# Nanobody substitutions at the surface of RsfS

A binder to this site on the ribosomal silencing factor RsfS from Eubacteriales faces mixed chemistry: aromatic and aliphatic side chains lie among acids, bases and exposed backbone. It must cover the nonpolar surface while accommodating the polar groups around it. All structures and binding changes described here came from computer prediction, with no laboratory measurement.

Target sequence: MLTDSKKLAMEIAKIIDDKKGQDICVLNIEHISSFADYFIIASGTSTRQVKAIADEIEDKLIEKGIFPDHKEGYDTGTWILLDYLSVVVHVFVEEERHFYNLERVWKDAINENIDKA

Starting nanobody: EVQLVESGGGLVQPGGSLRLSCAASGRISSSYAMGWFRQAPGQEREFVALIFWDRGYTDYSDSAKGRFTISRDNAKNTVYLQMNSLKPEDTGVYFCAALDLRRLRYVYWGQGTQVTVSS

Predicted complex (target, then binder):
């Protein structure tokens, strides 16, 4: 059985995958945080692709009446945040991804990627 | 807006201990983590320790593990760094920082407190 936040996270991950986003991580953070359930992190090869990925996420979710609480970084497209409260989405160009040492911050997150086990 | 003020630095002999404090003005969000960084002259600022404000999950650099302990007192809006078994290599300016976990950004920094470990 999937929770509402898990369903949303997996739907977003699928949208990113369909738009050829790279290195897609679906991180379950329920056990280490109270502010959100999932982080989704993905890369694009260009600012244009990063914007296209973010656009597709928003377009598909708007069809379901789902809107982000906060959106940041769209104008530059190097790092876009889409904050859906229980699910937080980060999409950035590959150069920006390593800048924040994500592995340290989320080292105890449970990786639930759609990648093959 | 949050302002961070560190205290507790000083001169200490090798093998000694210090306890640093970082007082935050106002309320720290449950979506923040608080951390300590240090910087020796001519070196880049390096991570020391991190604590999630709400649930208290902690992480340490390799050099800090086993010797340093990060903690917080939510009621006092204060983060602490207990430093034991201090070595000359621990010398530097220690900075308190707030990490916005939703945005993955360090959004507030203190001015730093000097720690000197010398005979």
């Amino acid at each position: 059985m999937l929770t509402d936040s898990k369903k949303l996270a997996m739907e977003i991950a699928k949208i990113i995958d369909d738009k050829k986003g790279q290195d897609i991580c679906v991180l379950n953070i329920e056990h280490i945080s109270s502010f959100a359930d999932y982080f989704i992190i993905a890369s694009g090869t260009s600012t244009r692709q990063v914007k296209a990925i973010a656009d597709e996420i928003e377009d598909k979710l708007i069809e379901k009446g789902i809107f982000p609480d906060h959106k940041e970084g769209y104008d530059t497209g190097t790092w876009i945040l889409l904050d859906y409260l229980s699910v937080v989405v980060h999409v950035f160009v590959e150069e920006e991804r390593h800048f924040y040492n994500l592995e340290r911050v989320w080292k105890d997150a449970i990786n639930e990627n759609i990648d093959k086990a | 807006e949050v302002q961070l003020v560190e205290s507790g630095g000083g001169l200490v002999q090798p093998g000694g201990s210090l306890r640093l404090s970082c007082a935050a003005s106002g309320r720290i969000s449950s979506s923040y983590a608080m951390g300590w960084f240090r910087q020796a002259p001519g070196q880049e600022r390096e991570f020391v320790a991190l604590i999630f404000w709400d649930r208290g999950y902690t992480d340490y650099s390799d050099s800090a593990k086993g010797r340093f302990t990060i903690s917080r007192d939510n009621a006092k809006n204060t983060v602490y760094l207990q430093m034991n078994s201090l070595k000359p290599e621990d010398t530097g300016v220690y900075f308190c920082a707030a990490l916005d976990l939703r945005r993955l950004r360090y959004v507030y920094w203190g001015q730093g407190t000097q720690v000197t470990v010398s005979s």

Numbering is sequential along each chain and follows no antibody scheme. Target residues are marked "RsfS" or "target"; all others are the nanobody's. Each variant was made from, and compared with, the best design so far.

## The CDR2 and CDR3 contact surfaces

The first variant combined Y57H in CDR2 with L104H in CDR3. Y57 had touched RsfS I32 and hydrogen-bonded to RsfS D108, while L104 lay against target F39, W79, H90, L102 and W106. The result was a predicted gain, and both substitutions were kept. H57 preserved the tyrosine's contacts. H104 touched target W79, L102 and V105 and hydrogen-bonded to the RsfS L102 backbone, which may have offset its reduced aromatic contact.

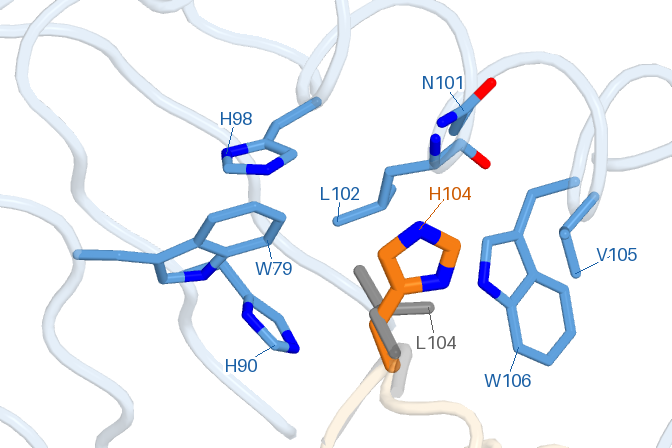
L104H near RsfS W79, H90, L102 and V105, with the old side chain gray, the new one orange and target residues blue. Only one of the repeated predictions is pictured each time, with dashes for its possible hydrogen bonds; the discussion ignores those that don't recur across predictions.

R102I and H104P both altered CDR3. R102 had formed a salt bridge with RsfS D83 and hydrogen bonds to the backbone of target F35 and L85; H104 had bonded to the target backbone too. By the model, this variant was less likely to bind. I102 touched target F35 and L81, and P104 target W79 and L102, but neither side chain can donate hydrogen bonds, a plausible cause.

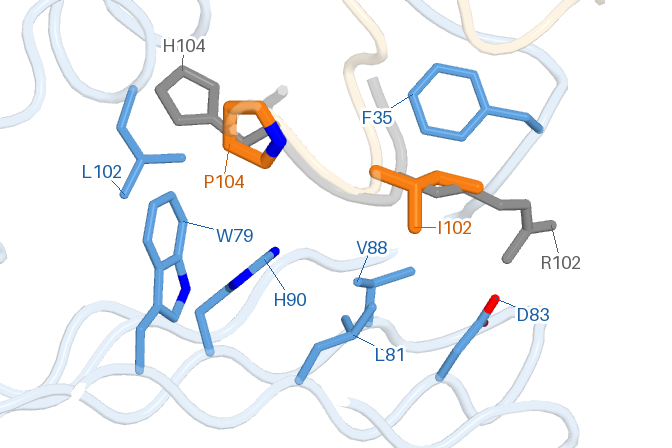
R102I and H104P with RsfS F35, W79, D83 and L102.

In CDR2, L50E and H57L replaced residues contacting RsfS V105 and RsfS I32 and D108, respectively. Predicted binding was essentially unchanged, and the pair was not adopted. E50 formed a salt bridge with target R104 while D59 lost its own, and L57 retained only target I32. Gains and losses may have cancelled.

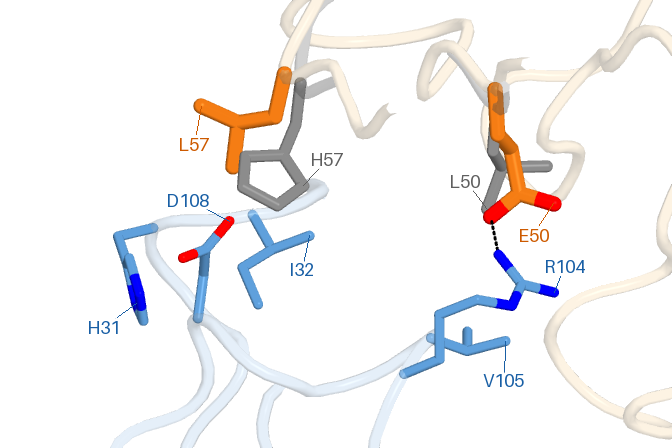
L50E and H57L with RsfS I32, R104, V105 and D108.

F52N and D59E followed, also in CDR2. F52 had rested against target I32, V105 and W106, and D59 had paired with target R104 and K107. The variant was predicted to bind more weakly. N52 traded its nonpolar contacts for a hydrogen bond to the RsfS I32 backbone. The longer E59 lost target R104 and approached the like-charged RsfS D108. Either change could have been costly.

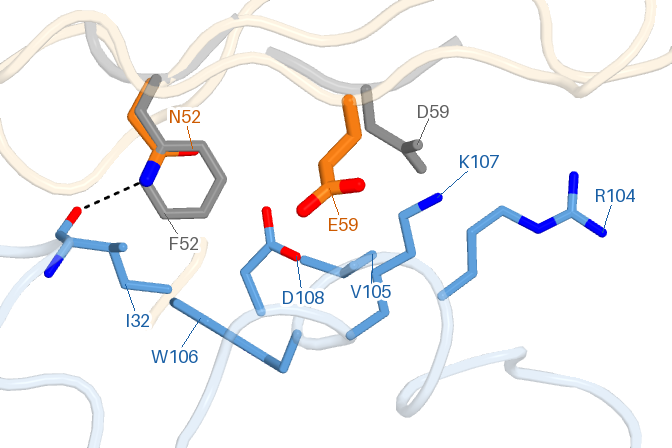
F52N and D59E with RsfS I32, R104, W106, K107 and D108.

## Polar contacts and the CDR3 loop

D54N changed a CDR2 residue hydrogen-bonded to RsfS S34, and R102P replaced the arginine paired with RsfS D83. A large predicted loss followed. N54 kept its bond, whereas P102 lost the salt bridge and the side-chain hydrogen bonds, making proline the likelier cause.

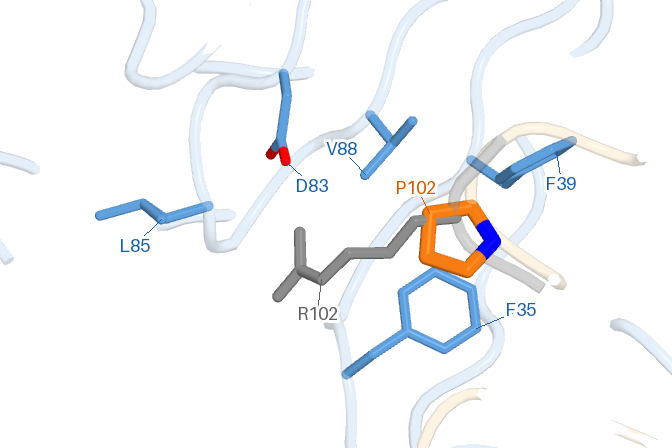
R102P with RsfS F35, D83 and L85.

R103Y and H104V altered the CDR3 salt bridge to RsfS E72 and the histidine beside target W79 and L102. The model rated binding less likely. Y103 lay against target H70, E72 and L81, while V104 reached only target F39 and L102. Nonpolar contact apparently did not make up for the lost charge pair and backbone hydrogen bond.

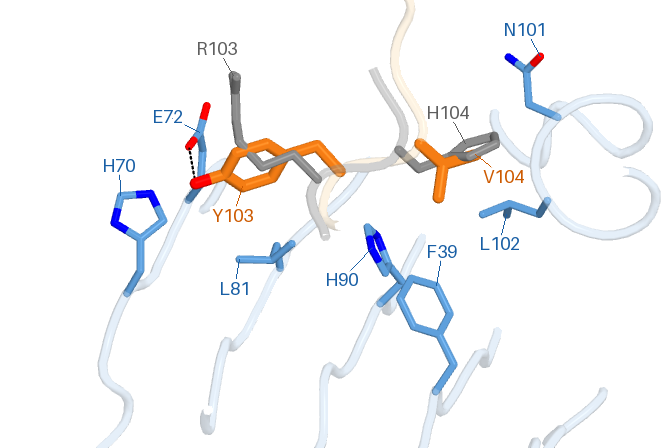
R103Y and H104V with RsfS F39, H70, E72, L81 and L102.

R103P and R105T replaced the CDR3 arginines that paired with RsfS E72. This variant was far less likely to bind, by the model, which could not place it reliably. Leaving that acid without a partner may have mattered, as may proline's constraint on the loop.

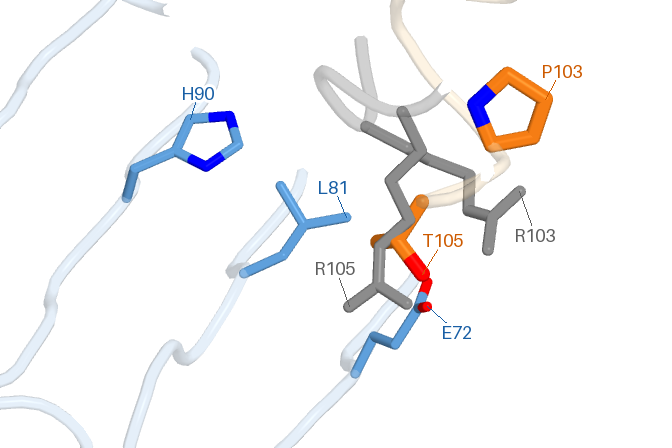
R103P and R105T overlaid on the earlier design's pose, with RsfS E72, L81 and H90.

## Around the target's aromatic residues

F52H and H104M changed the ring against target I32, V105 and W106 and the histidine against target W79, L102 and V105. Binding was predicted to be tighter, and this became the best design so far. H52 still touched target I32 and W106 and added a hydrogen bond to the RsfS V105 backbone. M104 reached target F39, H90, L102 and W106, suggesting that a flexible nonpolar chain suits this patch. The individual contributions were not separated.

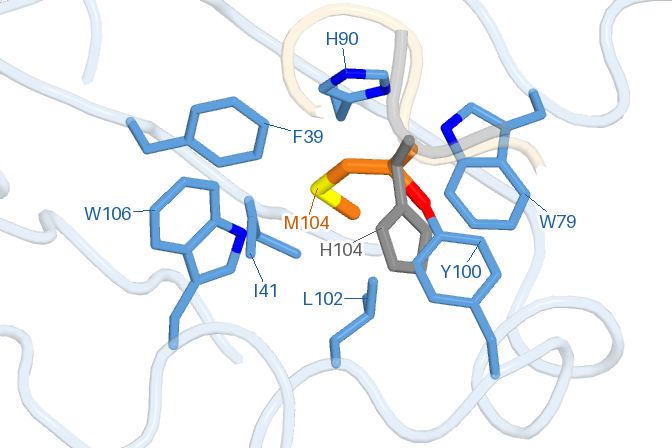
H104M with RsfS F39, W79, H90, L102 and W106.

L101F and Y106N were paired in CDR3, where L101 had touched RsfS F35 and W106 and Y106 had no persistent target contact. The predicted loss was large, and no dependable binding arrangement emerged. Crowding by phenylalanine or lost support for the loop is conceivable, but no contacts were available to decide.

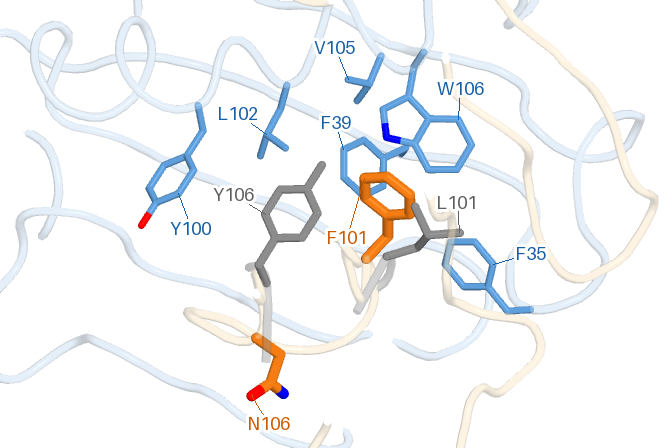
L101F and Y106N with RsfS F35, F39 and W106.

D54T and D59E altered the aspartates that bonded to RsfS S34 and paired with RsfS R104. The variant was predicted to bind much more weakly. T54 lost the bond to the target S34 backbone, and R55 lost its backbone bonds nearby. E59 switched its salt bridge to target K107 and again neared target D108, suggesting that side-chain length matters as well as charge.

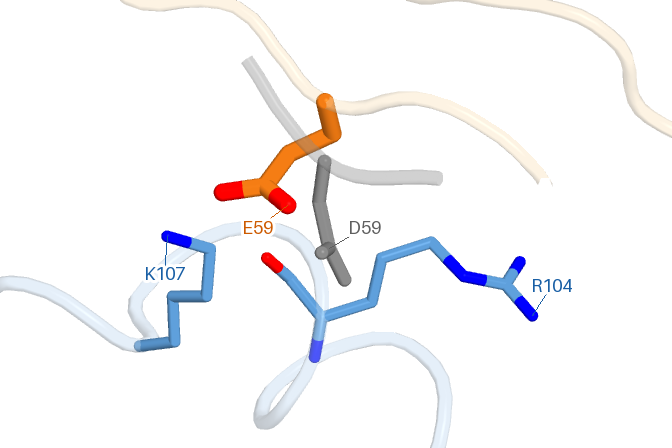
D59E with RsfS R104 and K107.

D59N was combined with L101F, changing the partner of RsfS R104 and the leucine against RsfS F35 and W106. By the model, binding became far less likely. N59 lost the salt bridge and only grazed target D108. F101 kept the leucine's contacts and added target I32, so the contacts point toward the missing charge, although phenylalanine could also have contributed.

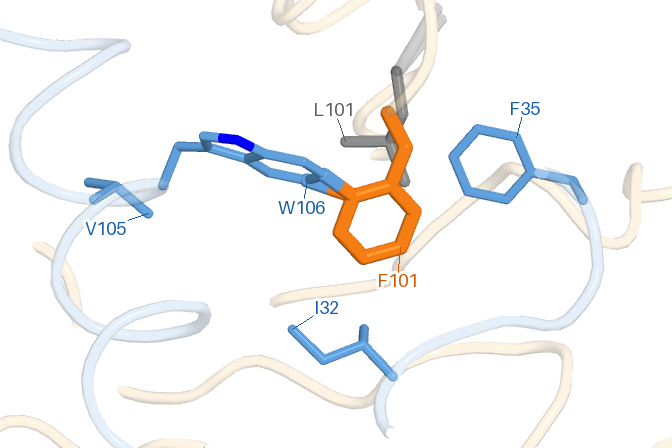
L101F with RsfS I32, F35, V105 and W106.

H52M and M104I replaced the histidine bonded to the RsfS V105 backbone and the methionine among target F39, H90, L102 and W106. They produced a large predicted loss. M52 touched target F35 and W106 without the hydrogen bond, and I104 shifted to target E72, W79 and L81. Like valine, isoleucine branches near the backbone and may fit the original patch poorly.

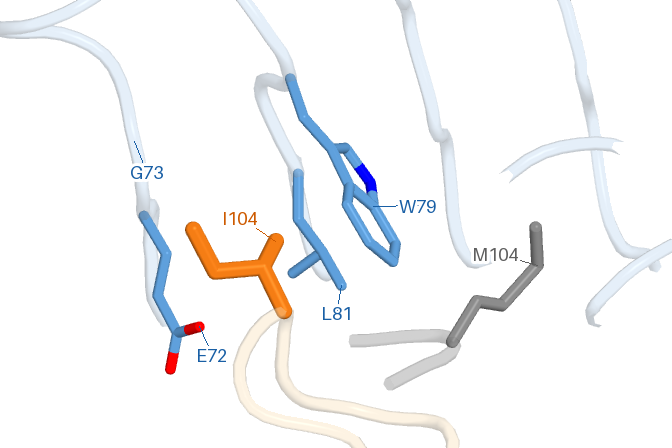
M104I with RsfS E72, W79 and L81, the earlier binder overlaid on the new pose.

## The target's loops and charged side chains

R55E and R102F replaced the CDR2 arginine bonded to the backbone of RsfS E30 and H31 and the CDR3 arginine paired with RsfS D83. Much weaker binding was predicted. E55 touched only target I32. F102 met target F35, L81, D83 and V88, but this added packing seemingly could not replace the arginines' polar interactions.

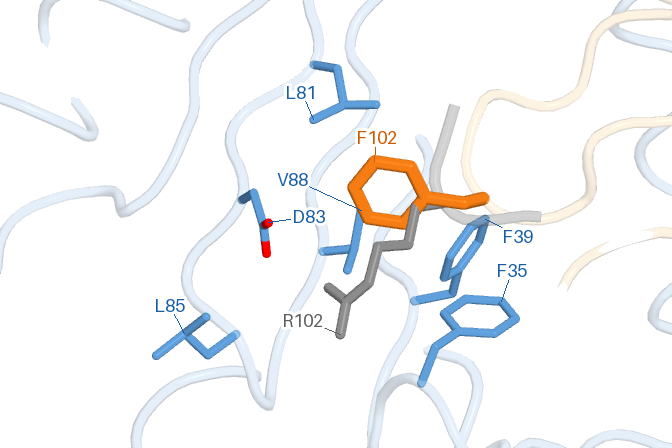
R102F with RsfS F35, L81, D83 and V88.

R55Y changed the same CDR2 arginine, alongside L99F at the CDR3 contact with RsfS V105. The outcome was a predicted loss. Y55 spread along target H31 to S34, and F99 touched target N101 and V105. The missing hydrogen bonds from position 55 to the target backbone offer one explanation.

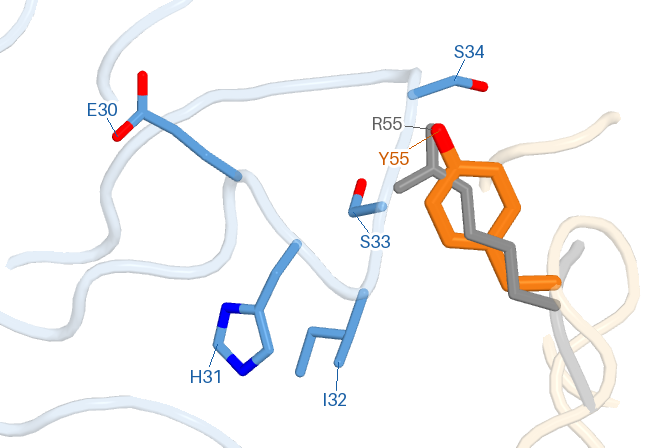
R55Y with the RsfS loop from E30 to S34.

R102D and R103Q replaced the partners of RsfS D83 and E72. The model judged binding far less likely and settled on no trustworthy complex. Removing these positive charges and introducing an acid where target D83 had met arginine probably created an electrostatic mismatch.

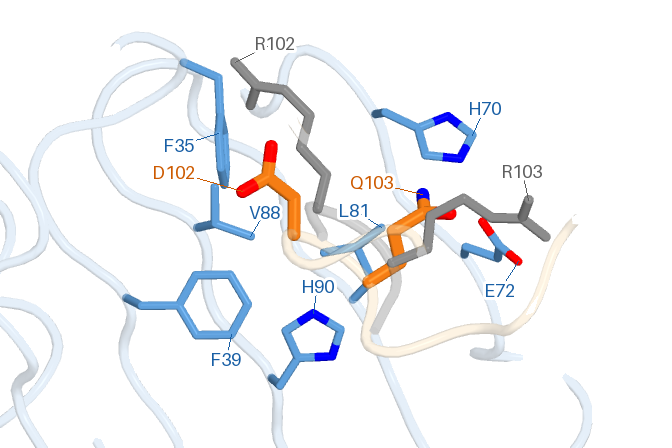
R102D and R103Q overlaid on the earlier design's pose, with RsfS F35, E72 and H90.

L50P and R105K changed residues then touching RsfS V105 and W79, respectively. This variant was more likely to bind, by the model, and was carried forward. P50 kept the valine contact, while K105 restored a salt bridge to target E72. In the framework, D62 and the Y60 backbone engaged target R104, although the like-charged K65 also drew near. The added polar contacts may explain the predicted gain.

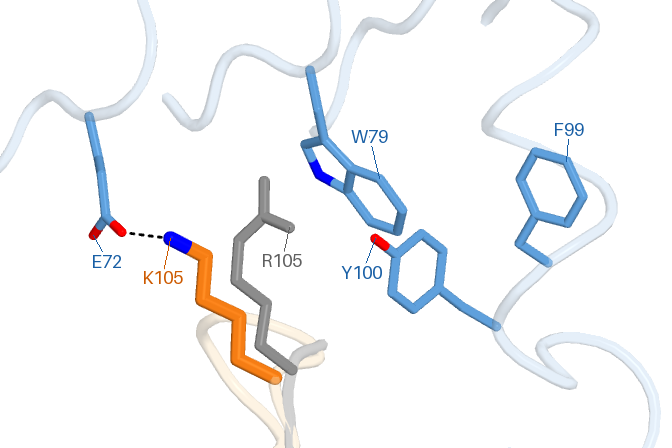
R105K with RsfS E72, W79, F99 and Y100.

D54T and D59W replaced the aspartates facing RsfS S34 and R104. The variant was predicted to bind far more weakly, and its position on the target was uncertain. A bulky, neutral tryptophan probably suited the basic patch poorly, though T54 may have shared responsibility.

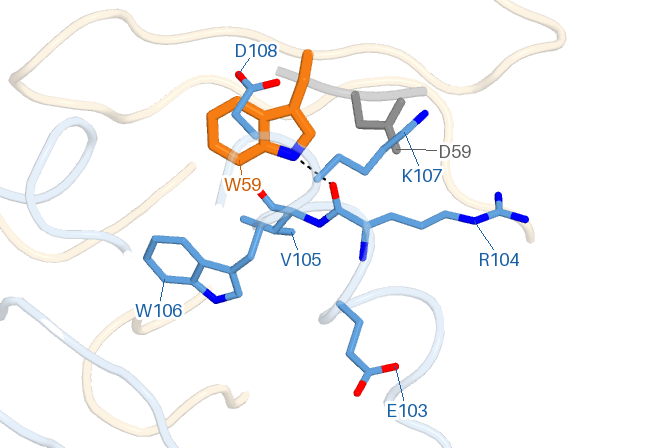
D59W with RsfS R104, K107 and D108.

R55H and L99E altered the arginine bonded to the backbone of RsfS E30 and H31 and the leucine against RsfS V105. A predicted loss resulted. H55 bonded to the target S34 backbone instead, E99 scarcely reached the valine, and D59 lost target R104. Shorter reach at position 55 and a charge beside nonpolar surface may both have hurt.

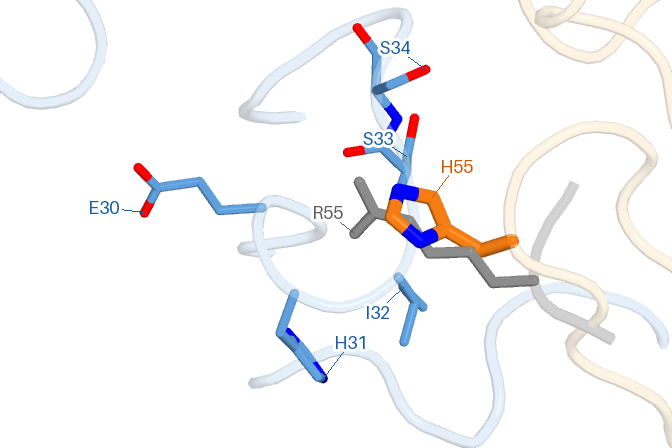
R55H with RsfS E30, H31, I32 and S34.

## The complete interface

The best design overall carried L50P, F52H, Y57H, L104M and R105K. It was predicted to bind far more tightly than the starting nanobody, with a confidently modelled interface.

Final sequence: EVQLVESGGGLVQPGGSLRLSCAASGRISSSYAMGWFRQAPGQEREFVAPIHWDRGHTDYSDSAKGRFTISRDNAKNTVYLQMNSLKPEDTGVYFCAALDLRRMKYVYWGQGTQVTVSS

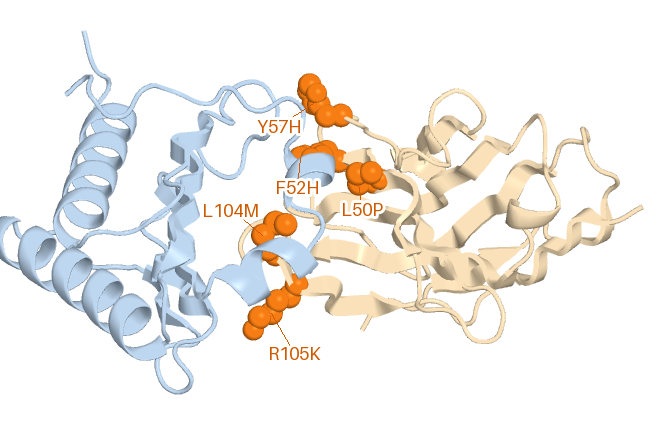
The whole final complex, with RsfS pale blue, the nanobody pale orange and side chains differing from the start as orange spheres.

Because substitutions were always paired, preferences at single positions remain inferences. The predictions favor a nonpolar center, with flexible M104 among the target's aromatic residues, L101 against RsfS F35 and W106, and L99 and P50 against RsfS V105. Histidines at 52 and 57 supply both ring contact and hydrogen bonding.

Around this center, the predictions favor R102 for RsfS D83 and nearby backbone, R103 and K105 for RsfS E72, and R55 for the backbone of RsfS E30 and H31. They favor short acids at 54 and 59, facing RsfS S34 and R104. They argue against replacing the arginines at 55, 102 and 103, lengthening or neutralizing D59, placing phenylalanine at 101, or putting proline, valine or isoleucine at 104.